Engineer: This site on an FMN-dependent NADH:quinone oxidoreductase from Alphaproteobacteria sets oily aromatic side chains beside an acidic loop. A binder has to cover the first while accommodating the charges of the second, and our candidate is an 82-residue helical minibinder.

Target: MTQLLRINSSSRLEGSHSAAVADACEAEFRQKHPGCRVITRNVADGSIPLIAQKTIEGFYAPQDALTDDLKAATVLSDELIAEIQGSDMLLLAVPIYNFSIPAALKAWIDQISRIGHTFSMDETGFKGLVKARRAVIVCAYGAEGYLQEEPFAAANFLEPYLKFLFGFLGIEKIEFVHVQGTATAAPQAFTGKLEEARSEARRVA

Starting binder: GKKSPLEQFKEEDKREYRAELKKRAEKLYKKLGLKMPDDDEEAFKYMRRVANGETGDTSENARQIAKMVQELQREFARRALH

Modelled complex:
């Protein structure tokens, strides 16, 4: 069964532009894959704590040193990783917050970046273990100028970070869909920008 | 050619890991009275397979090799990511 994992990371309760563009991608994916399963994880709902030292100790403890406390500290990580490893594709909806990803999305990333589960290390080097072969990442920016070759590209720590991270975890094809001007464009002009982004989201789905 | 930041990170870490693995393996093999293969690639592949439980060897020597390799893998990963 084809499965999509959708990650929503906006702190907005309604009107998230990253979510609106991701909706177009998801709808197209469902049309391409009738009977697919879609799992939705909202990382911004308070369910994922900031990473704790005990959880990190549990990730790196030798198998014969795993105590009940360390196992308990990694249960959430187990659940989140199972969602990823059951999926053929990831779809992320990501607003830029202070030049980077939302803190809640980083908390999810910290829970899923785990030796022996989502990456490995041996004499051939690091290898990603995530089974999903592709990801679509919808990036929303309040202003303009963040994209490659634009004046503020150097202040964009969202796109290069996620490209590096998911590449490290082993995802072969990572596609970005951008929507800029979500806060600064006049309402009429923004309608066109949003529809262009939704069209691109359908194309890459 | 030009390498991406990810490719550069992976290649540098791989080189460092292999050097430390060789160093620790030479020490452990000497302690156990074992002879390492002359070919580094053959030795590294064997040690990885032992650490992954792929050889079926349950001897005390294999357990000590597996423990050393597993500890090094975790040390390198934790250092690199933290």
């Amino acid at each position: 069964m084809t499965q999509l994992l959708r990650i929503n990371s906006s702190s907005r309760l309604e009107g998230s532009h990253s979510a609106a563009v991701a909706d177009a991608c998801e709808a197209e994916f469902r049309q391409k894959h009738p009977g697919c399963r879609v799992i939705t994880r909202n990382v911004a709902d308070g369910s994922i704590p900031l990473i704790a030292q005990k959880t990190i100790e549990g990730f790196y403890a030798p198998q014969d040193a795993l105590t009940d406390d360390l196992k308990a500290a990694t249960v959430l990580s187990d659940e989140l990783i199972a969602e990823i490893q059951g999926s053929d594709m990831l779809l992320l909806a990501v607003p830029i917050y202070n030049f980077s990803i939302p803190a809640a999305l980083k908390a999810w990333i910290d829970q899923i970046s785990r030796i022996g589960h989502t990456f490995s290390m041996d004499e051939t080097g690091f290898k990603g273990l995530v089974k999903a072969r592709r990801a679509v990442i919808v990036c929303a920016y309040g202003a303009e100028g963040y994209l490659q070759e634009e004046p503020f590209a150097a202040a964009n720590f969202l796109e290069p970070y996620l490209k590096f991270l998911f590449g490290f975890l082993g995802i072969e094809k990572i596609e970005f869909v951008h929507v800029q001007g979500t806060a600064t464009a006049a309402p009429q002009a923004f309608t066109g920008k949003l529809e262009e982004a939704r069209s691109e989201a359908r194309r890459v789905a | 050619g030009k390498k991406s930041p990810l490719e550069q990170f992976k290649e540098e870490d791989k080189r460092e890991y292999r050097a430390e693995l060789k160093k620790r393996a030479e020490k452990l093999y000497k302690k156990l009275g074992l002879k390492m293969p002359d070919d580094d690639e053959e030795a590294f592949k064997y040690m990885r397979r032992v650490a992954n439980g792929e050889t079926g060897d349950t001897s005390e020597n294999a357990r000590q090799i597996a423990k050393m390799v597993q500890e090094l893998q975790r040390e390198f990963a934790r250092r690199a990511l933290h």

Analyst: All structures and binding outcomes here are computed predictions, not measurements. Each mutant is built on, and compared with, the best design so far, called the reference.

Engineer: In the binder's first helix, Leu6 rests against the target's Phe164, Gly167 and Phe168. What does L6P do?

Analyst: Predicted affinity is about the same, so the reference stays. Pro6 makes no lasting contact, but binder Lys67 gains a salt bridge to target Asp64. Such adjustments elsewhere may offset the loss.

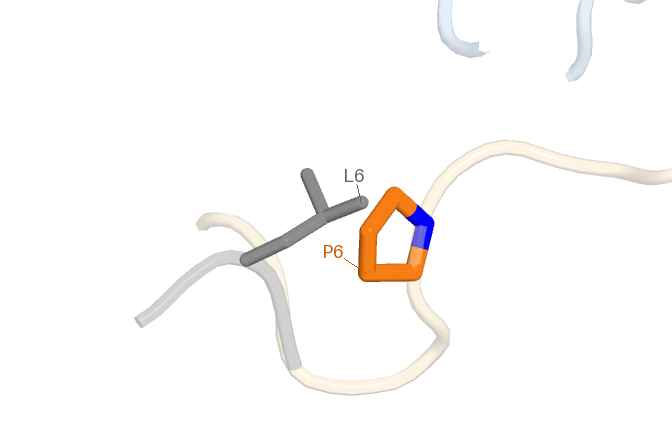
L6P, with the old binder overlaid on the new pose, the old side chain gray and the new orange; target residues, otherwise blue, are too distant to appear. In every panel, a dashed line is a polar contact in that particular model; the description keeps to bonds found in a majority of the models.

Engineer: Binder Lys10 only grazes target Phe126 and Gly167. How about K10T?

Analyst: The modelled interaction is essentially unchanged, and the change isn't kept. Thr10 just brushes Phe126, suggesting that neither side chain contributes much.

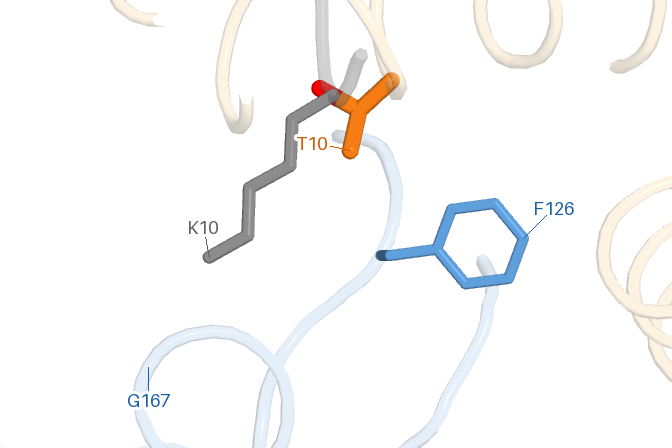
K10T beside target Phe126 and Gly167.

Engineer: Take F9Y/R78P. Binder Phe9 meets target Phe126, Phe164 and Phe168, while Arg78, in our third helix, pairs with target Glu57 and leans on Tyr60.

Analyst: That mutant is a poorer predicted binder. Tyr9 keeps the same partners, while Pro78 lies against target Phe119, Phe126 and Phe168. Losing the salt bridge and putting proline in a helix could both hurt, though the tyrosine's effect can't be separated out.

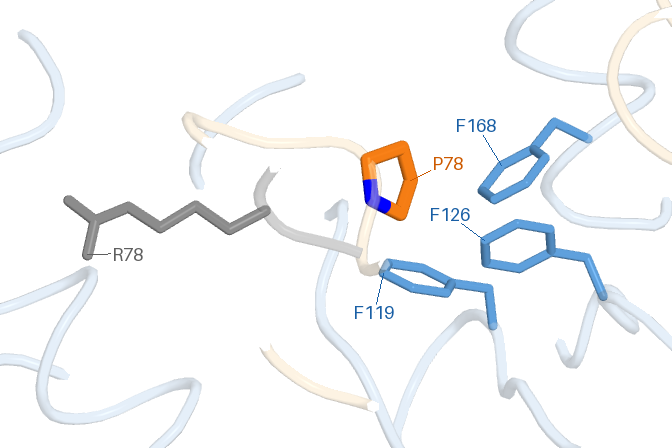
R78P with target Phe119, Phe126 and Phe168, the old binder overlaid on the new pose.

Engineer: And Y17F/F44H/A77D? Our Tyr17 lies along the target loop at Met121, Asp122 and Glu123. Our Phe44, in the second helix, also touches Glu123, and Ala77 meets target Ile115 and Phe126.

Analyst: Predicted affinity is far lower, with no reliable bound arrangement from which to read contacts. Burying aspartate's charge among hydrophobic groups is a plausible cause, but it isn't isolated.

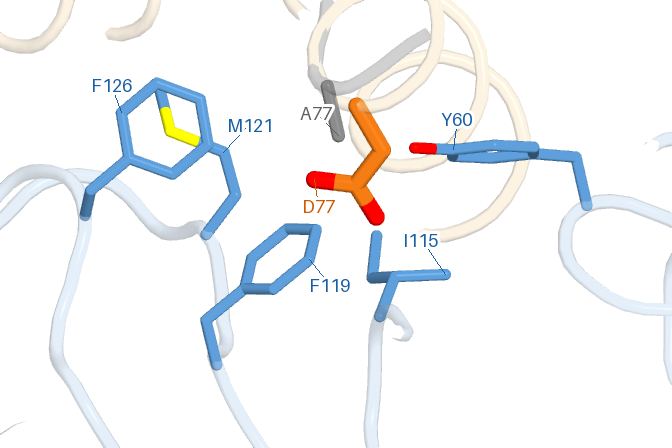
A77D overlaid on the earlier pose, with target Tyr60, Ile115, Phe119, Met121 and Phe126.

Engineer: E12K/F44L/A77T revisits the binder's Phe44 and Ala77, with those same contacts, and adds Glu12, which has no regular target partner. What happens?

Analyst: It is a comparable predicted binder, so the reference holds. Leu44 still meets target Glu123, and Thr77 additionally reaches target Tyr60 and Phe119, but binder Arg78 loses its salt bridge. Gains and losses may cancel.

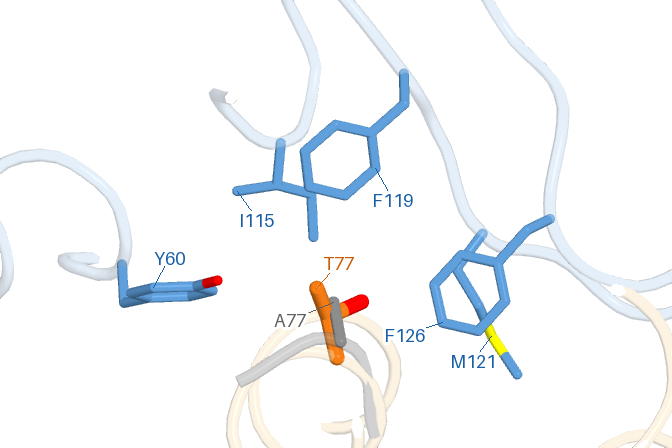
A77T among target Tyr60, Ile115, Phe119, Met121 and Phe126.

Engineer: What about F44L alone, replacing the ring that touches target Glu123?

Analyst: It is predicted to diminish binding. Leu44 now hardly reaches Glu123, and binder Leu6 and Phe9 lose touch with target Phe164. The ring may help seat the binder, with the previous mutant's other changes compensating for its absence.

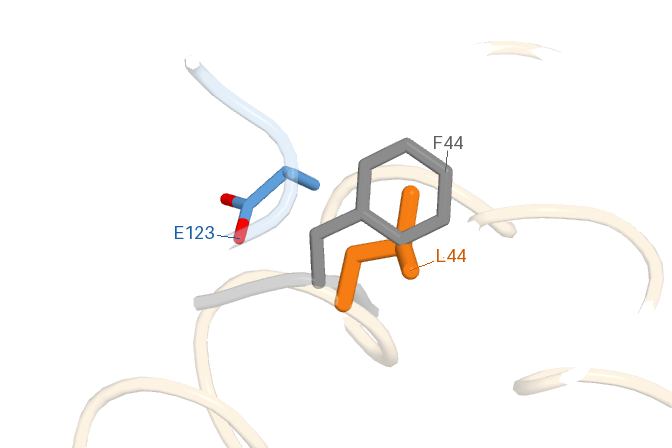
F44L next to target Glu123.

Engineer: Consider Y17H/R74W/A77V. Our Tyr17 lines the acidic loop, Ala77 faces target Ile115 and Phe126, and Arg74 touches target Pro62 and hydrogen-bonds to the Ala61 backbone.

Analyst: The modelled interaction gets weaker. His17 keeps the loop contacts, Trp74 settles on target Tyr60 without that hydrogen bond, and Val77 touches more of the hydrophobic patch. Binder Arg48 also loses its salt bridge to target Asp122. Added packing may not repay the lost polar interactions.

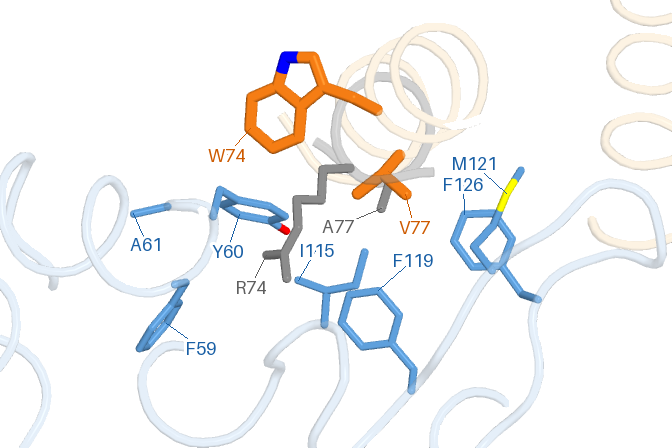
A77V and R74W with target residues including Tyr60, Ala61, Ile115 and Phe126.

Engineer: In our second helix, Arg48 forms salt bridges with target Asp122 and Glu123. Our terminal His82 rests on target Ile56 and Tyr60. How does R48N/H82M fare?

Analyst: Predicted affinity is higher, and this becomes the reference. Asn48 touches Asp122 without the salt bridges, while binder Asn52 gains hydrogen bonds to target Ser120 and the Met121 backbone. Met82 keeps histidine's partners, and its flexible, nonpolar chain may suit them better. Either change could be responsible.

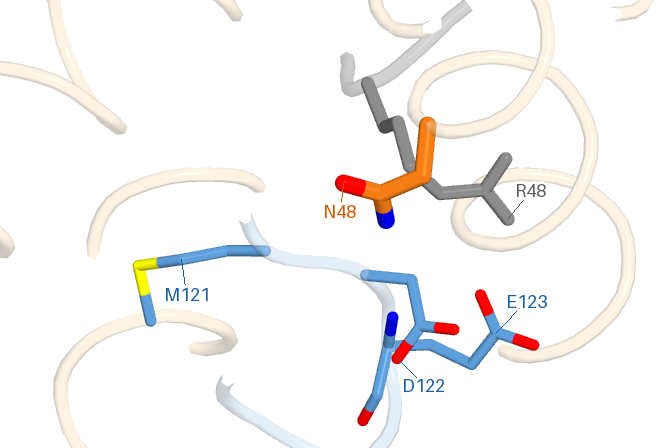
R48N beside target Met121, Asp122 and Glu123.

Engineer: From there, what about Q73W/M82I? Our Gln73, in the third helix, touches target Met121 and hydrogen-bonds to its backbone and to Ser120. Met82 spans target Ile56 and Tyr60.

Analyst: The pair is predicted to diminish binding. Trp73 still touches Met121 but drops the hydrogen bonds, as does binder Asn52, and Ile82 reaches only Ile56. Both the disrupted polar network and isoleucine's shorter reach could contribute.

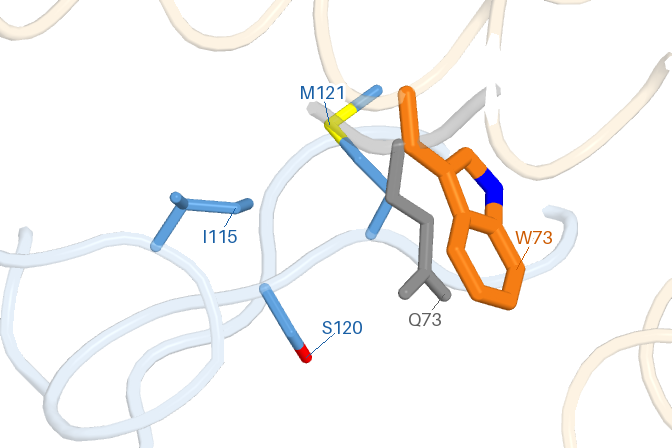
Q73W with target Ile115, Ser120 and Met121.

Engineer: In this reference, binder Tyr17 touches just target Met121, and Glu54, in a binder loop, forms a salt bridge with target Lys127. What follows from Y17F/E54D?

Analyst: The modelled interaction gets much weaker. Phe17 spreads across target Met121, Asp122 and Glu123, but Asp54 loses Lys127, and binder Asn52 loses its hydrogen bonds. Aspartate may be too short for the bridge, although the contacts don't clearly explain so large a drop.

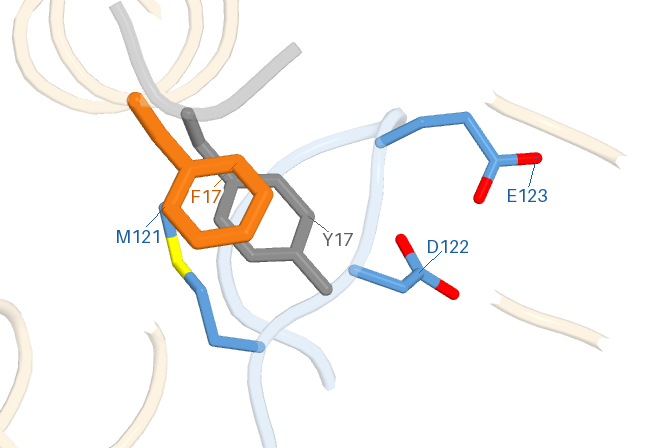
Y17F against target Met121, Asp122 and Glu123.

Engineer: And E11S/Y17N/A77M? Our Glu11 skims target Thr124, Tyr17 meets target Met121, and Ala77 now sits against target Ile115 and Phe119.

Analyst: This is a far poorer predicted binder, and its placement is too uncertain to assign contacts. Methionine may crowd the space alanine occupies, and asparagine removes a ring from beside the loop, but both explanations are conjecture.

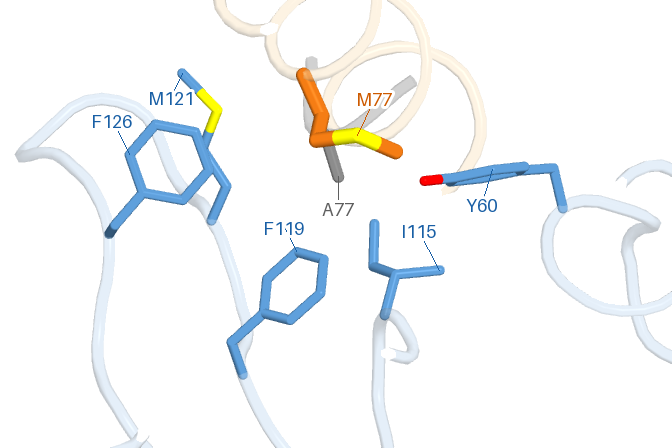
A77M overlaid on the earlier pose, with target Tyr60, Ile115, Phe119, Met121 and Phe126.

Engineer: What of Y17F/N48R/L72A? Binder Tyr17 and Asn48 touch target Met121 and Asp122 respectively, while Leu72, in our third helix, has no persistent target contact.

Analyst: The combination is predicted to boost binding and becomes the reference, retaining Met82. Phe17 covers target Met121, Asp122 and Glu123, and the restored Arg48 forms a salt bridge with Glu123, though binder Asn52's hydrogen bonds go. Since Y17F also appears in much poorer predicted binders, its value probably depends on the accompanying changes. Contacts reveal no role for Ala72.

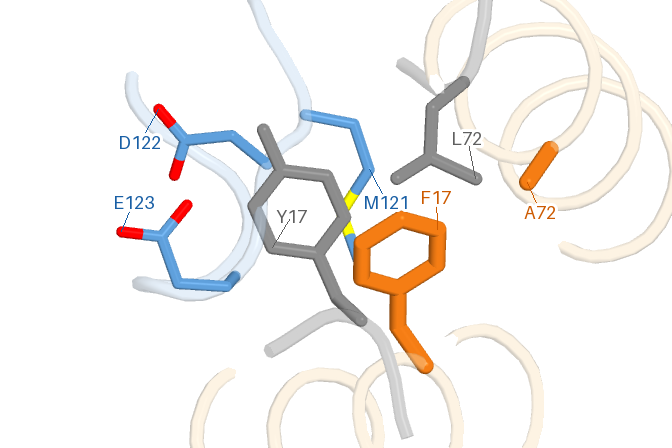
Y17F and L72A, with target Met121, Asp122 and Glu123.

Engineer: Asp13, in our first helix, lies against target Phe126. What does D13T give?

Analyst: The modelled interaction gets stronger, so Thr13 joins the reference. It touches the same ring, and binder Arg48 loses contact with target Asp122, so no added contact explains the gain. Threonine, uncharged and bearing a methyl group, is probably a better neighbor for phenylalanine than a carboxylate is.

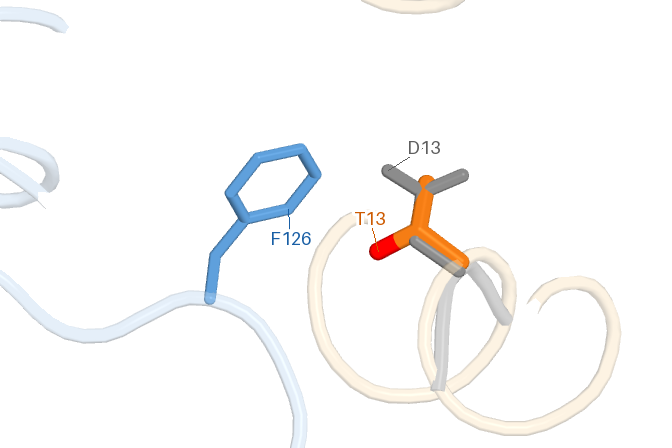
D13T against target Phe126.

Engineer: Our Gln73 now touches target Met121 and Asp122, and Leu81, further along that helix, nestles among target Phe119, Phe126 and Phe168. How does Q73E/L81V compare?

Analyst: Predicted affinity stays about level, and the reference stands. Glu73 keeps Asp122 but approaches the like charge of target Glu123, while Val81 retains only Phe126. Both look unfavorable, so the contacts don't account for this tolerance.

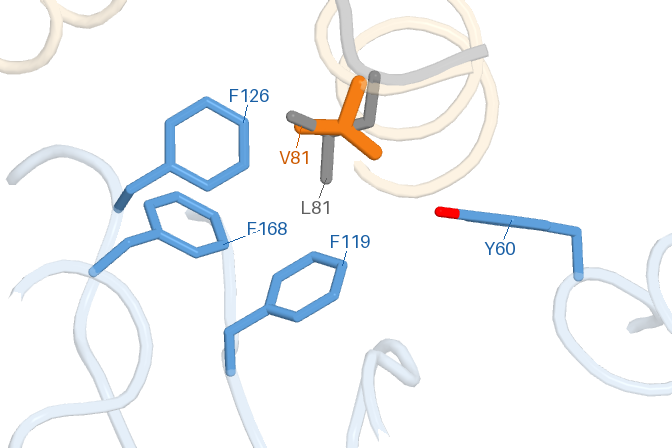
L81V with target Tyr60, Phe119, Phe126 and Phe168.

Engineer: Take P5I/R18K/R48E. Binder Pro5 touches target Phe164. Our Arg18 and Arg48 both lie against target Glu123, the former hydrogen-bonding to its backbone and the latter pairing with its charge.

Analyst: Here predicted affinity is lower. Ile5 keeps Phe164, Lys18 scarcely reaches Glu123, and Glu48 puts negative charge near target Asp122 and Glu123. Repulsion and the lost hydrogen bond are likely contributors, in unknown shares.

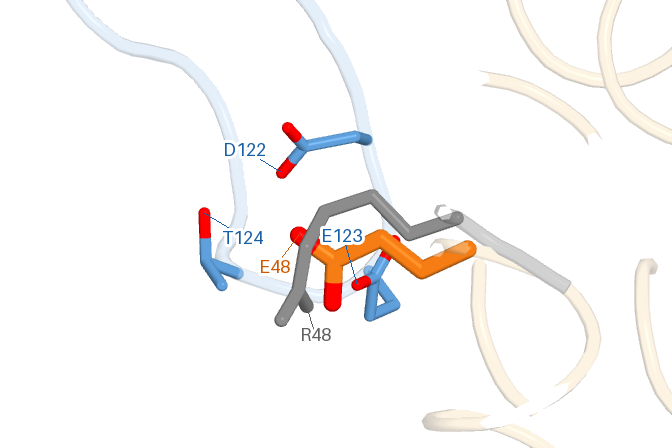
R48E near target Asp122, Glu123 and Thr124.

Engineer: And R18V/F44W/R74V? Our Arg18 has that backbone bond to target Glu123, which Phe44 also touches. Our Arg74 now rests on target Tyr60 and Pro62, hydrogen-bonding to the Tyr60 backbone.

Analyst: It is a poorer predicted binder. Val18 and Trp44 both touch Glu123, and Val74 keeps Tyr60, but valine's side chain cannot replace either arginine's hydrogen bond. That may outweigh the salt bridge our Arg48 regains with target Asp122.

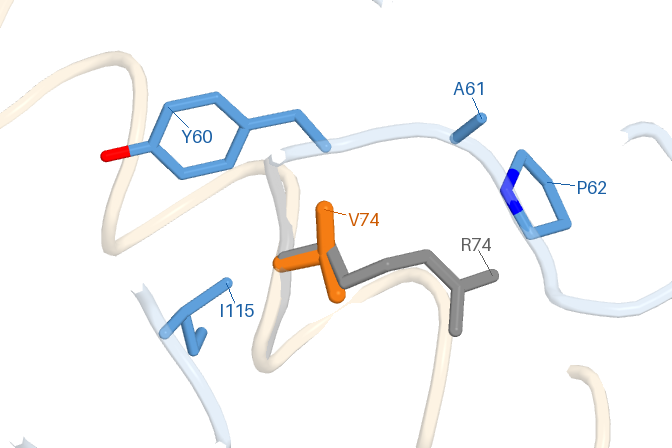
R74V with target Tyr60, Ala61, Pro62 and Ile115.

Engineer: Which design comes out best overall?

Analyst: The reference carrying D13T/Y17F/L72A/H82M, with position 48 back to its original arginine. Its predicted affinity is far higher than the starting binder's, and its interface is modelled with confidence.

Final binder: GKKSPLEQFKEETKREFRAELKKRAEKLYKKLGLKMPDDDEEAFKYMRRVANGETGDTSENARQIAKMVQEAQREFARRALM

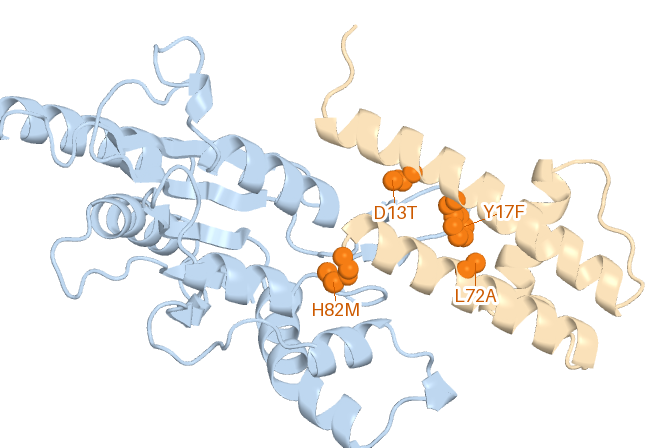
The final complex, with the target pale blue, the binder pale orange and side chains that differ from the start as orange spheres.

Engineer: So what does this target want from a binder?

Analyst: The predictions favor a largely nonpolar face over the target's Phe119, Phe126, Phe164 and Phe168, supplied by binder Pro5, Leu6, Phe9, Thr13, Ala77, Ala80 and Leu81. Threonine over aspartate at 13 is the clearest single gain, while 6 and 81 show some tolerance. Position 77 seems best kept small and uncharged: threonine is accommodated, but mutants containing valine, and especially aspartate or methionine, are poorer predicted binders. Binder Met82 appears to suit target Ile56 and Tyr60.

Along the acidic loop, they favor aromatic rings at binder positions 17 and 44, Arg18 for a backbone hydrogen bond, and arginine at 48, or neutral asparagine in some settings. Binder Arg74 adds a backbone bond at target Tyr60. They argue against an acid at 48, proline at 78, leucine alone at 44, and trading hydrogen-bonding side chains at 18, 73 or 74 for hydrophobic ones, though most of those cautions rest on changes made together.